Side-chain swaps in a minibinder against an Asgard Ssb-like protein

The target is the single-stranded DNA binding protein Ssb-like OB fold domain-containing protein from the Asgard group.

Target sequence: MPTNICDIQPNTNVDIKARVLMMQPPRTVRSKQGSPLQVAEAILGDSTGRIPLTLWQKQIYLVKVGNVVEITSAYASSFQGITRITLGRTGRLKVIEDPEFPTLHDLLQEIREEDDD

Starting binder: DEYFDELMDLQDEYMERYGKEGSEIYGFVLPLMMDPDIVVDLRAFGRIFKEALEEGMSGAEVRRRILEVLAQQ

Structure prediction before any mutation:
Amino acid sequence: MPTNICDIQPNTNVDIKARVLMMQPPRTVRSKQGSPLQVAEAILGDSTGRIPLTLWQKQIYLVKVGNVVEITSAYASSFQGITRITLGRTGRLKVIEDPEFPTLHDLLQEIREEDDD
Amino acid sequence: DEYFDELMDLQDEYMERYGKEGSEIYGFVLPLMMDPDIVVDLRAFGRIFKEALEEGMSGAEVRRRILEVLAQQ
Repeated sequence: MPTNICDIQPNTNVDIKARVLMMQPPRTVRSKQGSPLQVAEAILGDSTGRIPLTLWQKQIYLVKVGNVVEITSAYASSFQGITRITLGRTGRLKVIEDPEFPTLHDLLQEIREEDDD
Repeated sequence: DEYFDELMDLQDEYMERYGKEGSEIYGFVLPLMMDPDIVVDLRAFGRIFKEALEEGMSGAEVRRRILEVLAQQ
């Protein structure tokens, strides 16, 4: 069973189902040893929270904003108190169809619940 | 390309073995790799993680070694 985003513990491997809420344009990493490398950050969301996912190279092109993804064995890490995930060597990502998963609109509107007046 | 794959494998193993300290090192390295003004020496970074895994290097020492590589450029 996938873990709710709000329950993800750093320093663990996690399985999640989430919608891609936003994605930064790919950025180039320069290296001494070869061709430029590509990296991008996606923001994933479910009804419990949001989490950044770091995507490298061809992983960047596996997803687009609005997709629902199943991710297995991604690694959760902590950086300055903020939890992030990466696929790493064990992670797998699959775009799926799930019409019952919360919509992009609903997940982007979760902050409105705090305005409950 | 092969150096990037090796570096990422070594970083992943370091994170898995060293828990919180490993995660903090990953978070230290990632912004450096994404900095447009930095040229990353993938082989040297890989050697640092490989030595850390073989010899039990502290996170502070890993950071110091990475900064030394950047300063040599």

All structures and outcomes here are computed predictions rather than measurements, so real binding may differ.

1. The first round makes three swaps in the binder: Y3→H, D9→Q and Q73→I. Y3, in helix 1, rests against target Q33, while D9 and Q73 only graze target R89 and K32, respectively. The variant is predicted to bind much more weakly, and the starting design stays as the baseline. No reliable bound arrangement emerges. Losing the tyrosine's packing is a plausible cause, but the three swaps cannot be separated.

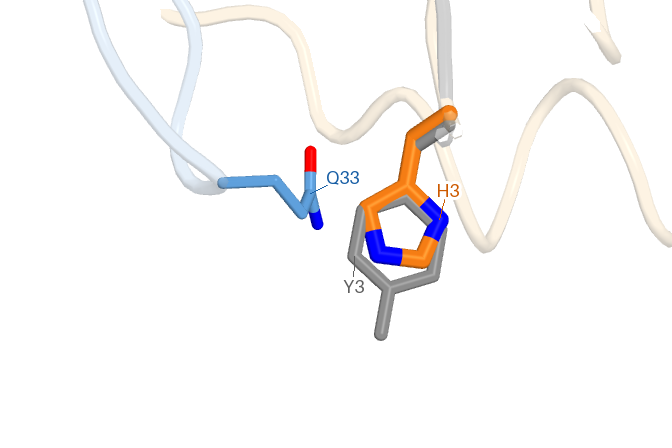
Y3→H beside target Q33, with the old side chain in gray, the new one in orange and the target in blue. In every panel, a dashed line is a polar contact in that particular model; only those that persist from model to model count as bonds in the text.

2. D41→Y changes a binder loop residue that packs against target K32, forms a salt bridge with it and hydrogen bonds to target Q33. This is expected to be a far weaker binder, so D41 stays. The variant cannot be placed on the target with confidence. A bulky, neutral ring probably makes a poor substitute for a small carboxylate paired with a lysine.

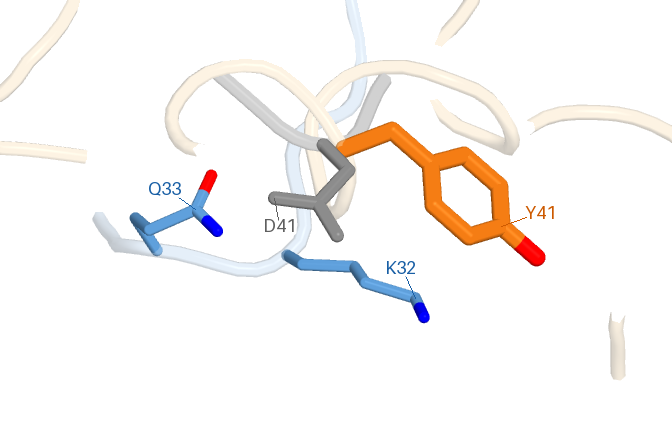
D41→Y with target K32 and Q33.

3. S23→L replaces a helix 2 serine that hydrogen bonds to target N11 and Y75 and lies against target S77. Predicted binding is about the same, and the baseline keeps serine. The leucine packs against target N11, T12 and Y75, and binder Y26 gains a hydrogen bond to target T86. The new contacts seem to roughly repay the lost ones.

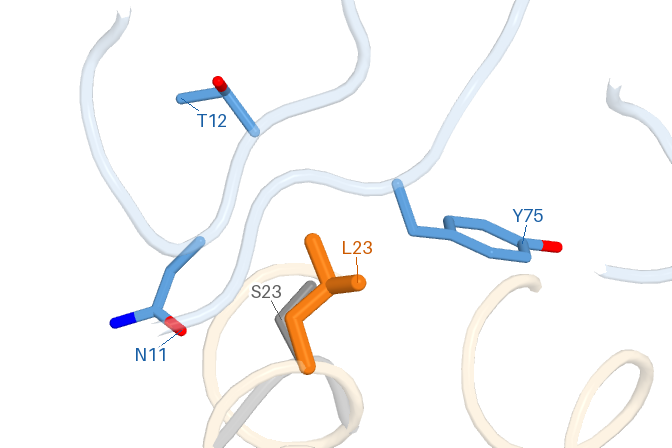
S23→L among target N11, T12 and Y75.

4. E16→R reverses the charge of a helix 1 residue that forms a salt bridge with target R89. The variant is predicted to bind more tightly and becomes the baseline. The arginine hydrogen bonds to target N13 and T90 and lies against target Y75. Its long chain and multiple donors probably let it reach partners that together are worth more than the original ion pair.

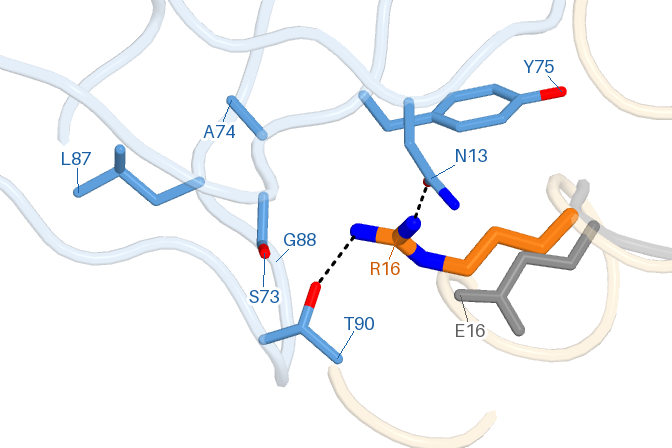
E16→R with nearby target residues, including N13, Y75 and T90.

5. This round pairs G27→V with Q73→P. G27, in helix 2, just brushes target F79, and the binder's terminal Q73 leans on target K32. Binding is predicted to be much weaker, and both swaps are dropped. There is no trustworthy complex to inspect. Valine may crowd a spot where glycine lets the helix approach closely, though the proline could also be responsible.

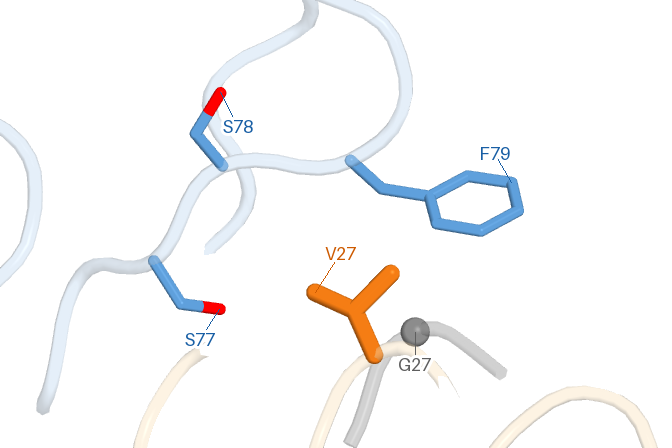
G27→V next to target S77, S78 and F79.

6. R16→I comes with V40→S. Binder R16 contacts target N13, Y75 and T90, while V40 in the binder loop makes backbone-to-backbone hydrogen bonds with target R30 and K32. The result is expected to be a much weaker binder and is set aside. Its position on the target is uncertain. Isoleucine cannot make arginine's side-chain hydrogen bonds, and serine favors an extended backbone less than valine does, so either could contribute.

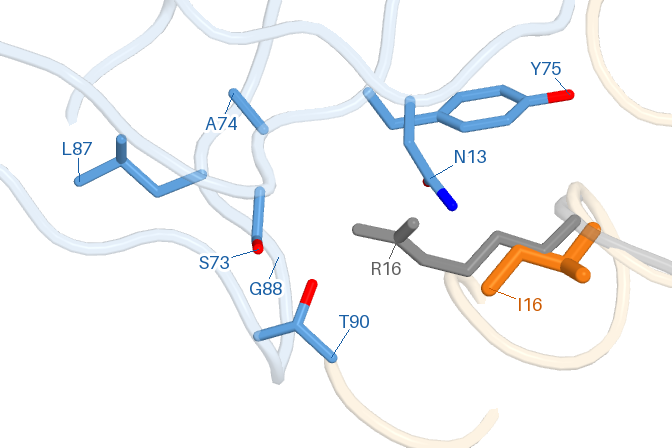
R16→I and the target patch around N13, Y75 and T90.

7. Next come P36→I and L42→D. P36, in the binder loop, lightly touches target R27 and R30. L42, in helix 3, nestles against target S31, Q33 and L37, and its backbone bonds to that Q33. The pair is predicted to bind more weakly, leaving the baseline unchanged. Aspartate keeps the backbone bond and adds a hydrogen bond to target S31 but loses the packing, while I36 stays peripheral. A charge in place of a well-packed leucine is the likelier culprit, although it is not tested alone.

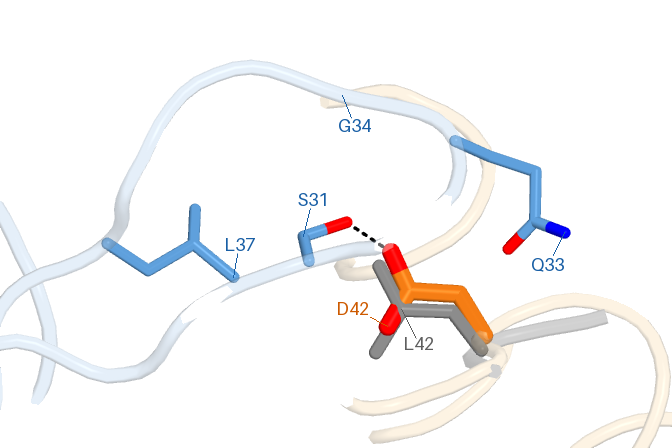
L42→D with target S31, Q33, G34 and L37.

8. S23→T and M34→L both fall in helix 2. In the baseline, S23 bonds to target N11 and sits against target S77 and S78, while M34 touches target R27 and V39 and bonds to that arginine through its backbone. A weaker binder is expected, so neither swap is kept. Both hydrogen bonds survive, but T23 leaves target S77 and S78, and L34 trades packing on target R27 for W56. Binder R16 also loses its hold on target N13 and Y75. The branched side chains may shift how the helices sit.

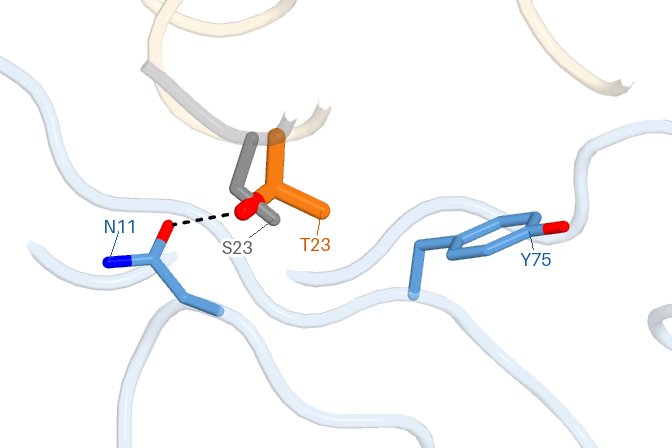
S23→T near target N11 and Y75.

9. This round combines F4→Q, D12→W and M34→F. Binder F4 lies against target L37, W56 and Q57. D12 fits against target G88 and R89, bonding to the latter's backbone, and M34 contacts target R27 and V39. The variant is predicted to bind far more weakly and is discarded. No dependable binding mode is found. Removing a ring from a hydrophobic patch and forcing large rings into other sites could each do harm.

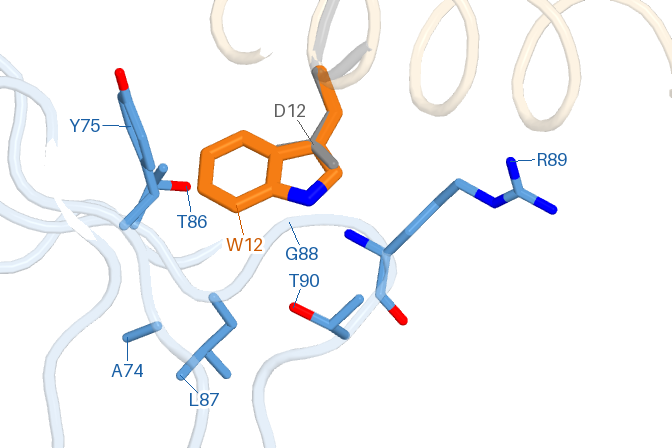
D12→W with target residues including Y75, G88 and R89.

10. D9→E is tried with P31→H. Binder D9 now rests on target R89, whereas P31, within helix 2, has no consistent target contact. This is expected to be a stronger binder, and both swaps enter the baseline. E9 still lies against target R89, and H31 only skims target F79. Binder E24 gains packing on target F79 and a bond to the backbone of target Q80, and binder Y26 meets target T86, although binder D12 loses its bond to the target R89 backbone. Removing a mid-helix proline may let helix 2 settle better, but the longer acid could also help.

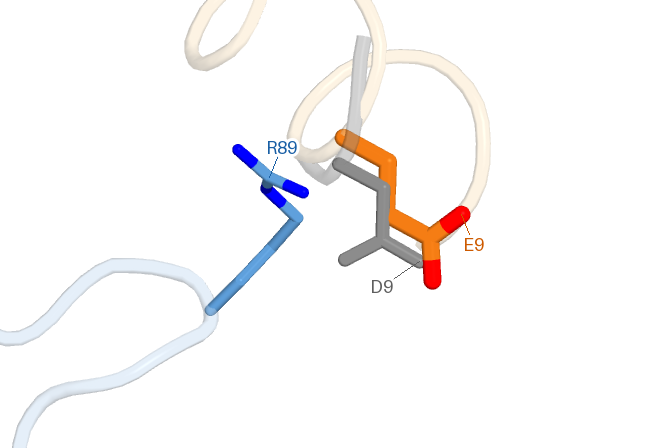
D9→E beside target R89.

11. R16→T shortens a binder residue that currently bonds to target N13 and packs against target Y75, close to the like charge of target R89. The threonine version is predicted to bind more weakly, so arginine remains. T16 makes no lasting target contact, and the salt bridge from binder D41 to target K32 also disappears. Relief from charge repulsion apparently does not make up for the lost reach.

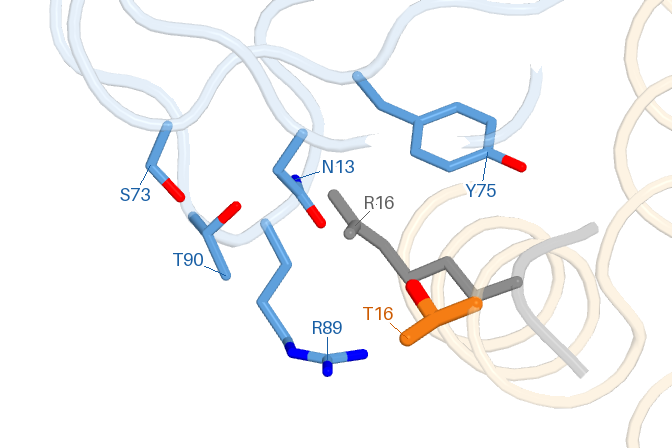
R16→T with target N13, S73, Y75, R89 and T90.

12. P36→E alters a binder loop residue whose backbone now hydrogen bonds to target R30. Expected binding is essentially unchanged, and the baseline retains proline. The glutamate finds no stable partner. Elsewhere a few contacts lapse, while binder R43 gains packing on target Q33. This suggests that position 36 contributes little.

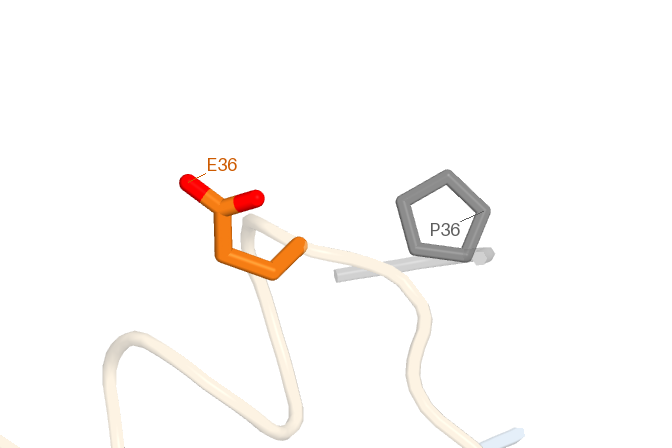
P36→E, with no target residue near enough to be drawn.

13. R16→Y puts an aromatic ring in place of the binder arginine that contacts target N13 and Y75. The variant is expected to be a weaker binder and is not carried forward. Tyrosine still packs against target Y75 and bonds to target T90, but it misses target N13, and binder E24 loses its contacts with target F79 and Q80. Of the residues tried here, only arginine is seen bonding to target N13, which may explain its advantage.

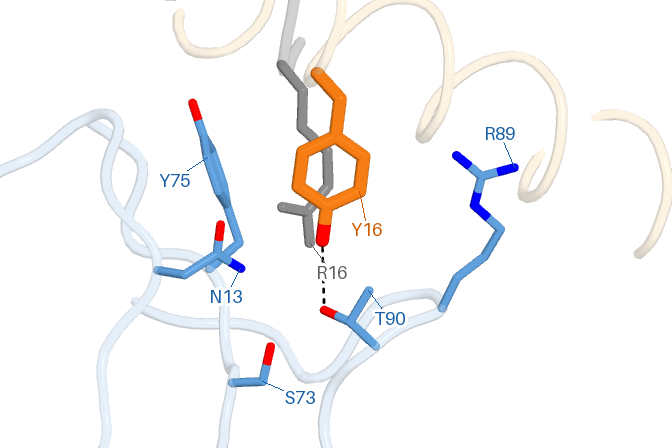
R16→Y with target N13, S73, Y75, R89 and T90.

14. K20→D, V39→I and R43→E are made together. K20 in helix 2 and R43 in helix 3 make only glancing contact with target N11 and Q33, respectively, while binder V39 runs along target R30, S31 and K32. The combination is predicted to bind more tightly and is adopted as the baseline. D20 hydrogen bonds to target N11, I39 covers the same stretch as valine, and E43 remains marginal. The new bond, the extra nonpolar bulk or a more negative charge near the target's basic loop could each account for the gain.

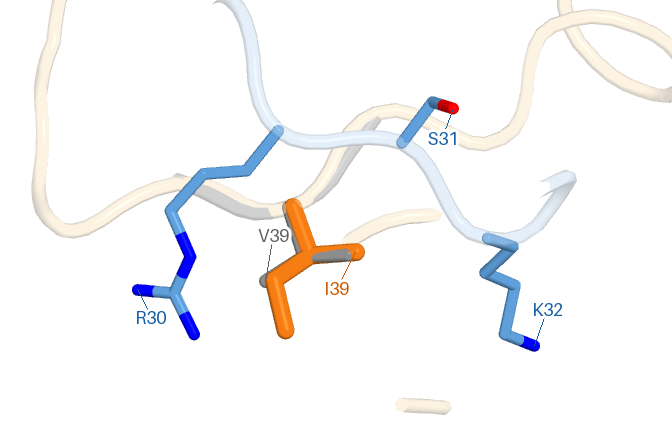
Binder V39→I along target R30, S31 and K32.

15. L30→E and M34→Q make two helix 2 positions polar. Binder L30 sits on target T54 and W56, and M34 touches target V39 while its backbone bonds to target R27. Predicted binding stays about level, and the baseline is retained. E30 packs against and bonds to target T54 and forms a salt bridge with target R84. Q34 still touches target V39 but loses the backbone bond. Neither E30 nor binder M8 packs against target W56, so new polar contacts probably offset lost hydrophobic ones.

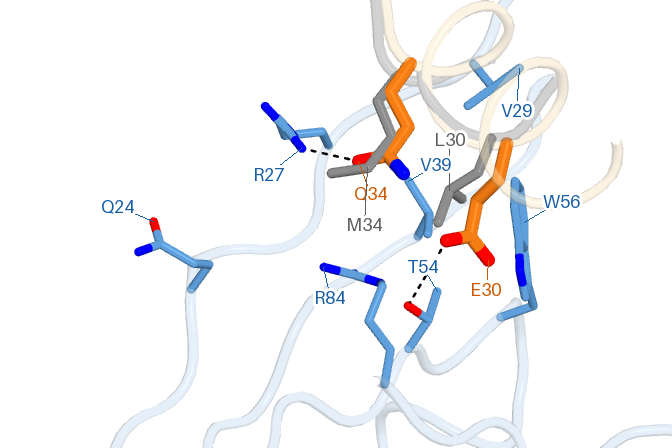
L30→E and M34→Q with target residues including R27, V39, T54, W56 and R84.

16. Y3→F is paired with M34→Q. Binder Y3 rests on target Q33, and M34 contacts target R27 and V39. This variant is predicted to bind much more weakly, and the baseline stands. F3 still meets target Q33, and Q34 keeps the backbone bond to target R27 but leaves target V39. Binder M8 loses target W56, and binder S23 loses target N11 and S78. These changes do not clearly explain so large a drop. The tyrosine hydroxyl may matter, or L30→E may have masked a cost of glutamine in round 15.

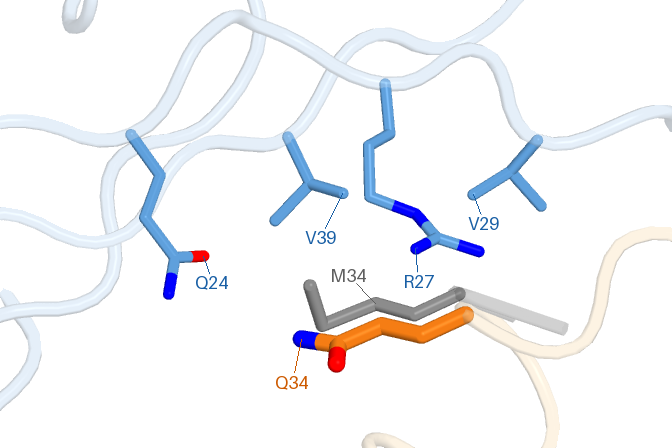
M34→Q with target Q24, R27, V29 and V39.

The best design overall is the one from round 14, carrying D9→E, E16→R, K20→D, P31→H, V39→I and R43→E. It is expected to be a much stronger binder than the starting design, and its interface is modelled with confidence.

Final binder: DEYFDELMELQDEYMRRYGDEGSEIYGFVLHLMMDPDIIVDLEAFGRIFKEALEEGMSGAEVRRRILEVLAQQ

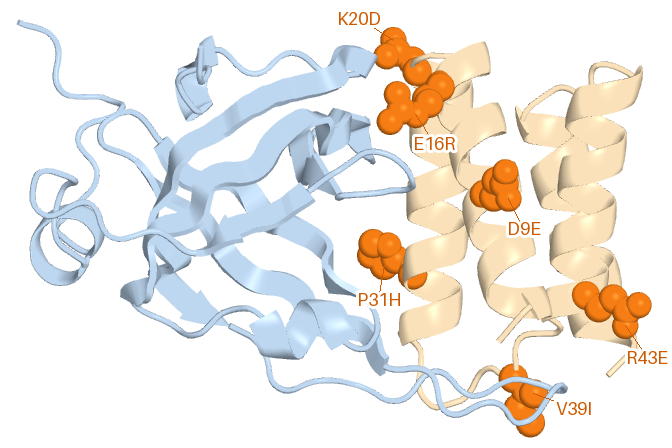
The whole final complex, with the target in pale blue, the binder in pale orange and the side chains that differ from the start as orange spheres.

For this target, the predictions favor a hydrophobic center, with binder F4, M8, L30 and M33 gathered around target W56 and binder M34 against target V39. Glutamate at binder position 30, tried only alongside Q34, is tolerated and pairs with target R84. Along the target loop from R30 to Q33, the favored binder has an aliphatic residue at 39, backbone pairing through V40, an aspartate at 41 for target K32, and packing from L42 and Y3.

On the polar side, the predictions prefer arginine at binder position 16, reaching target N13, Y75 and T90, over glutamate, threonine or tyrosine. The best design also has small hydrogen-bonding residues at 20 and 23 facing target N11, though leucine at 23 does about as well. Acids at binder positions 9, 20 and 43, histidine at 31 and isoleucine at 39 are supported only as parts of combinations.

The clearest things to avoid in the binder are tyrosine in place of D41 and giving up R16. With less certainty, because the swaps came in groups, the predictions also disfavor polar residues at 4, 40 and 42, added bulk at 12 and 27, and replacing Y3 or M34.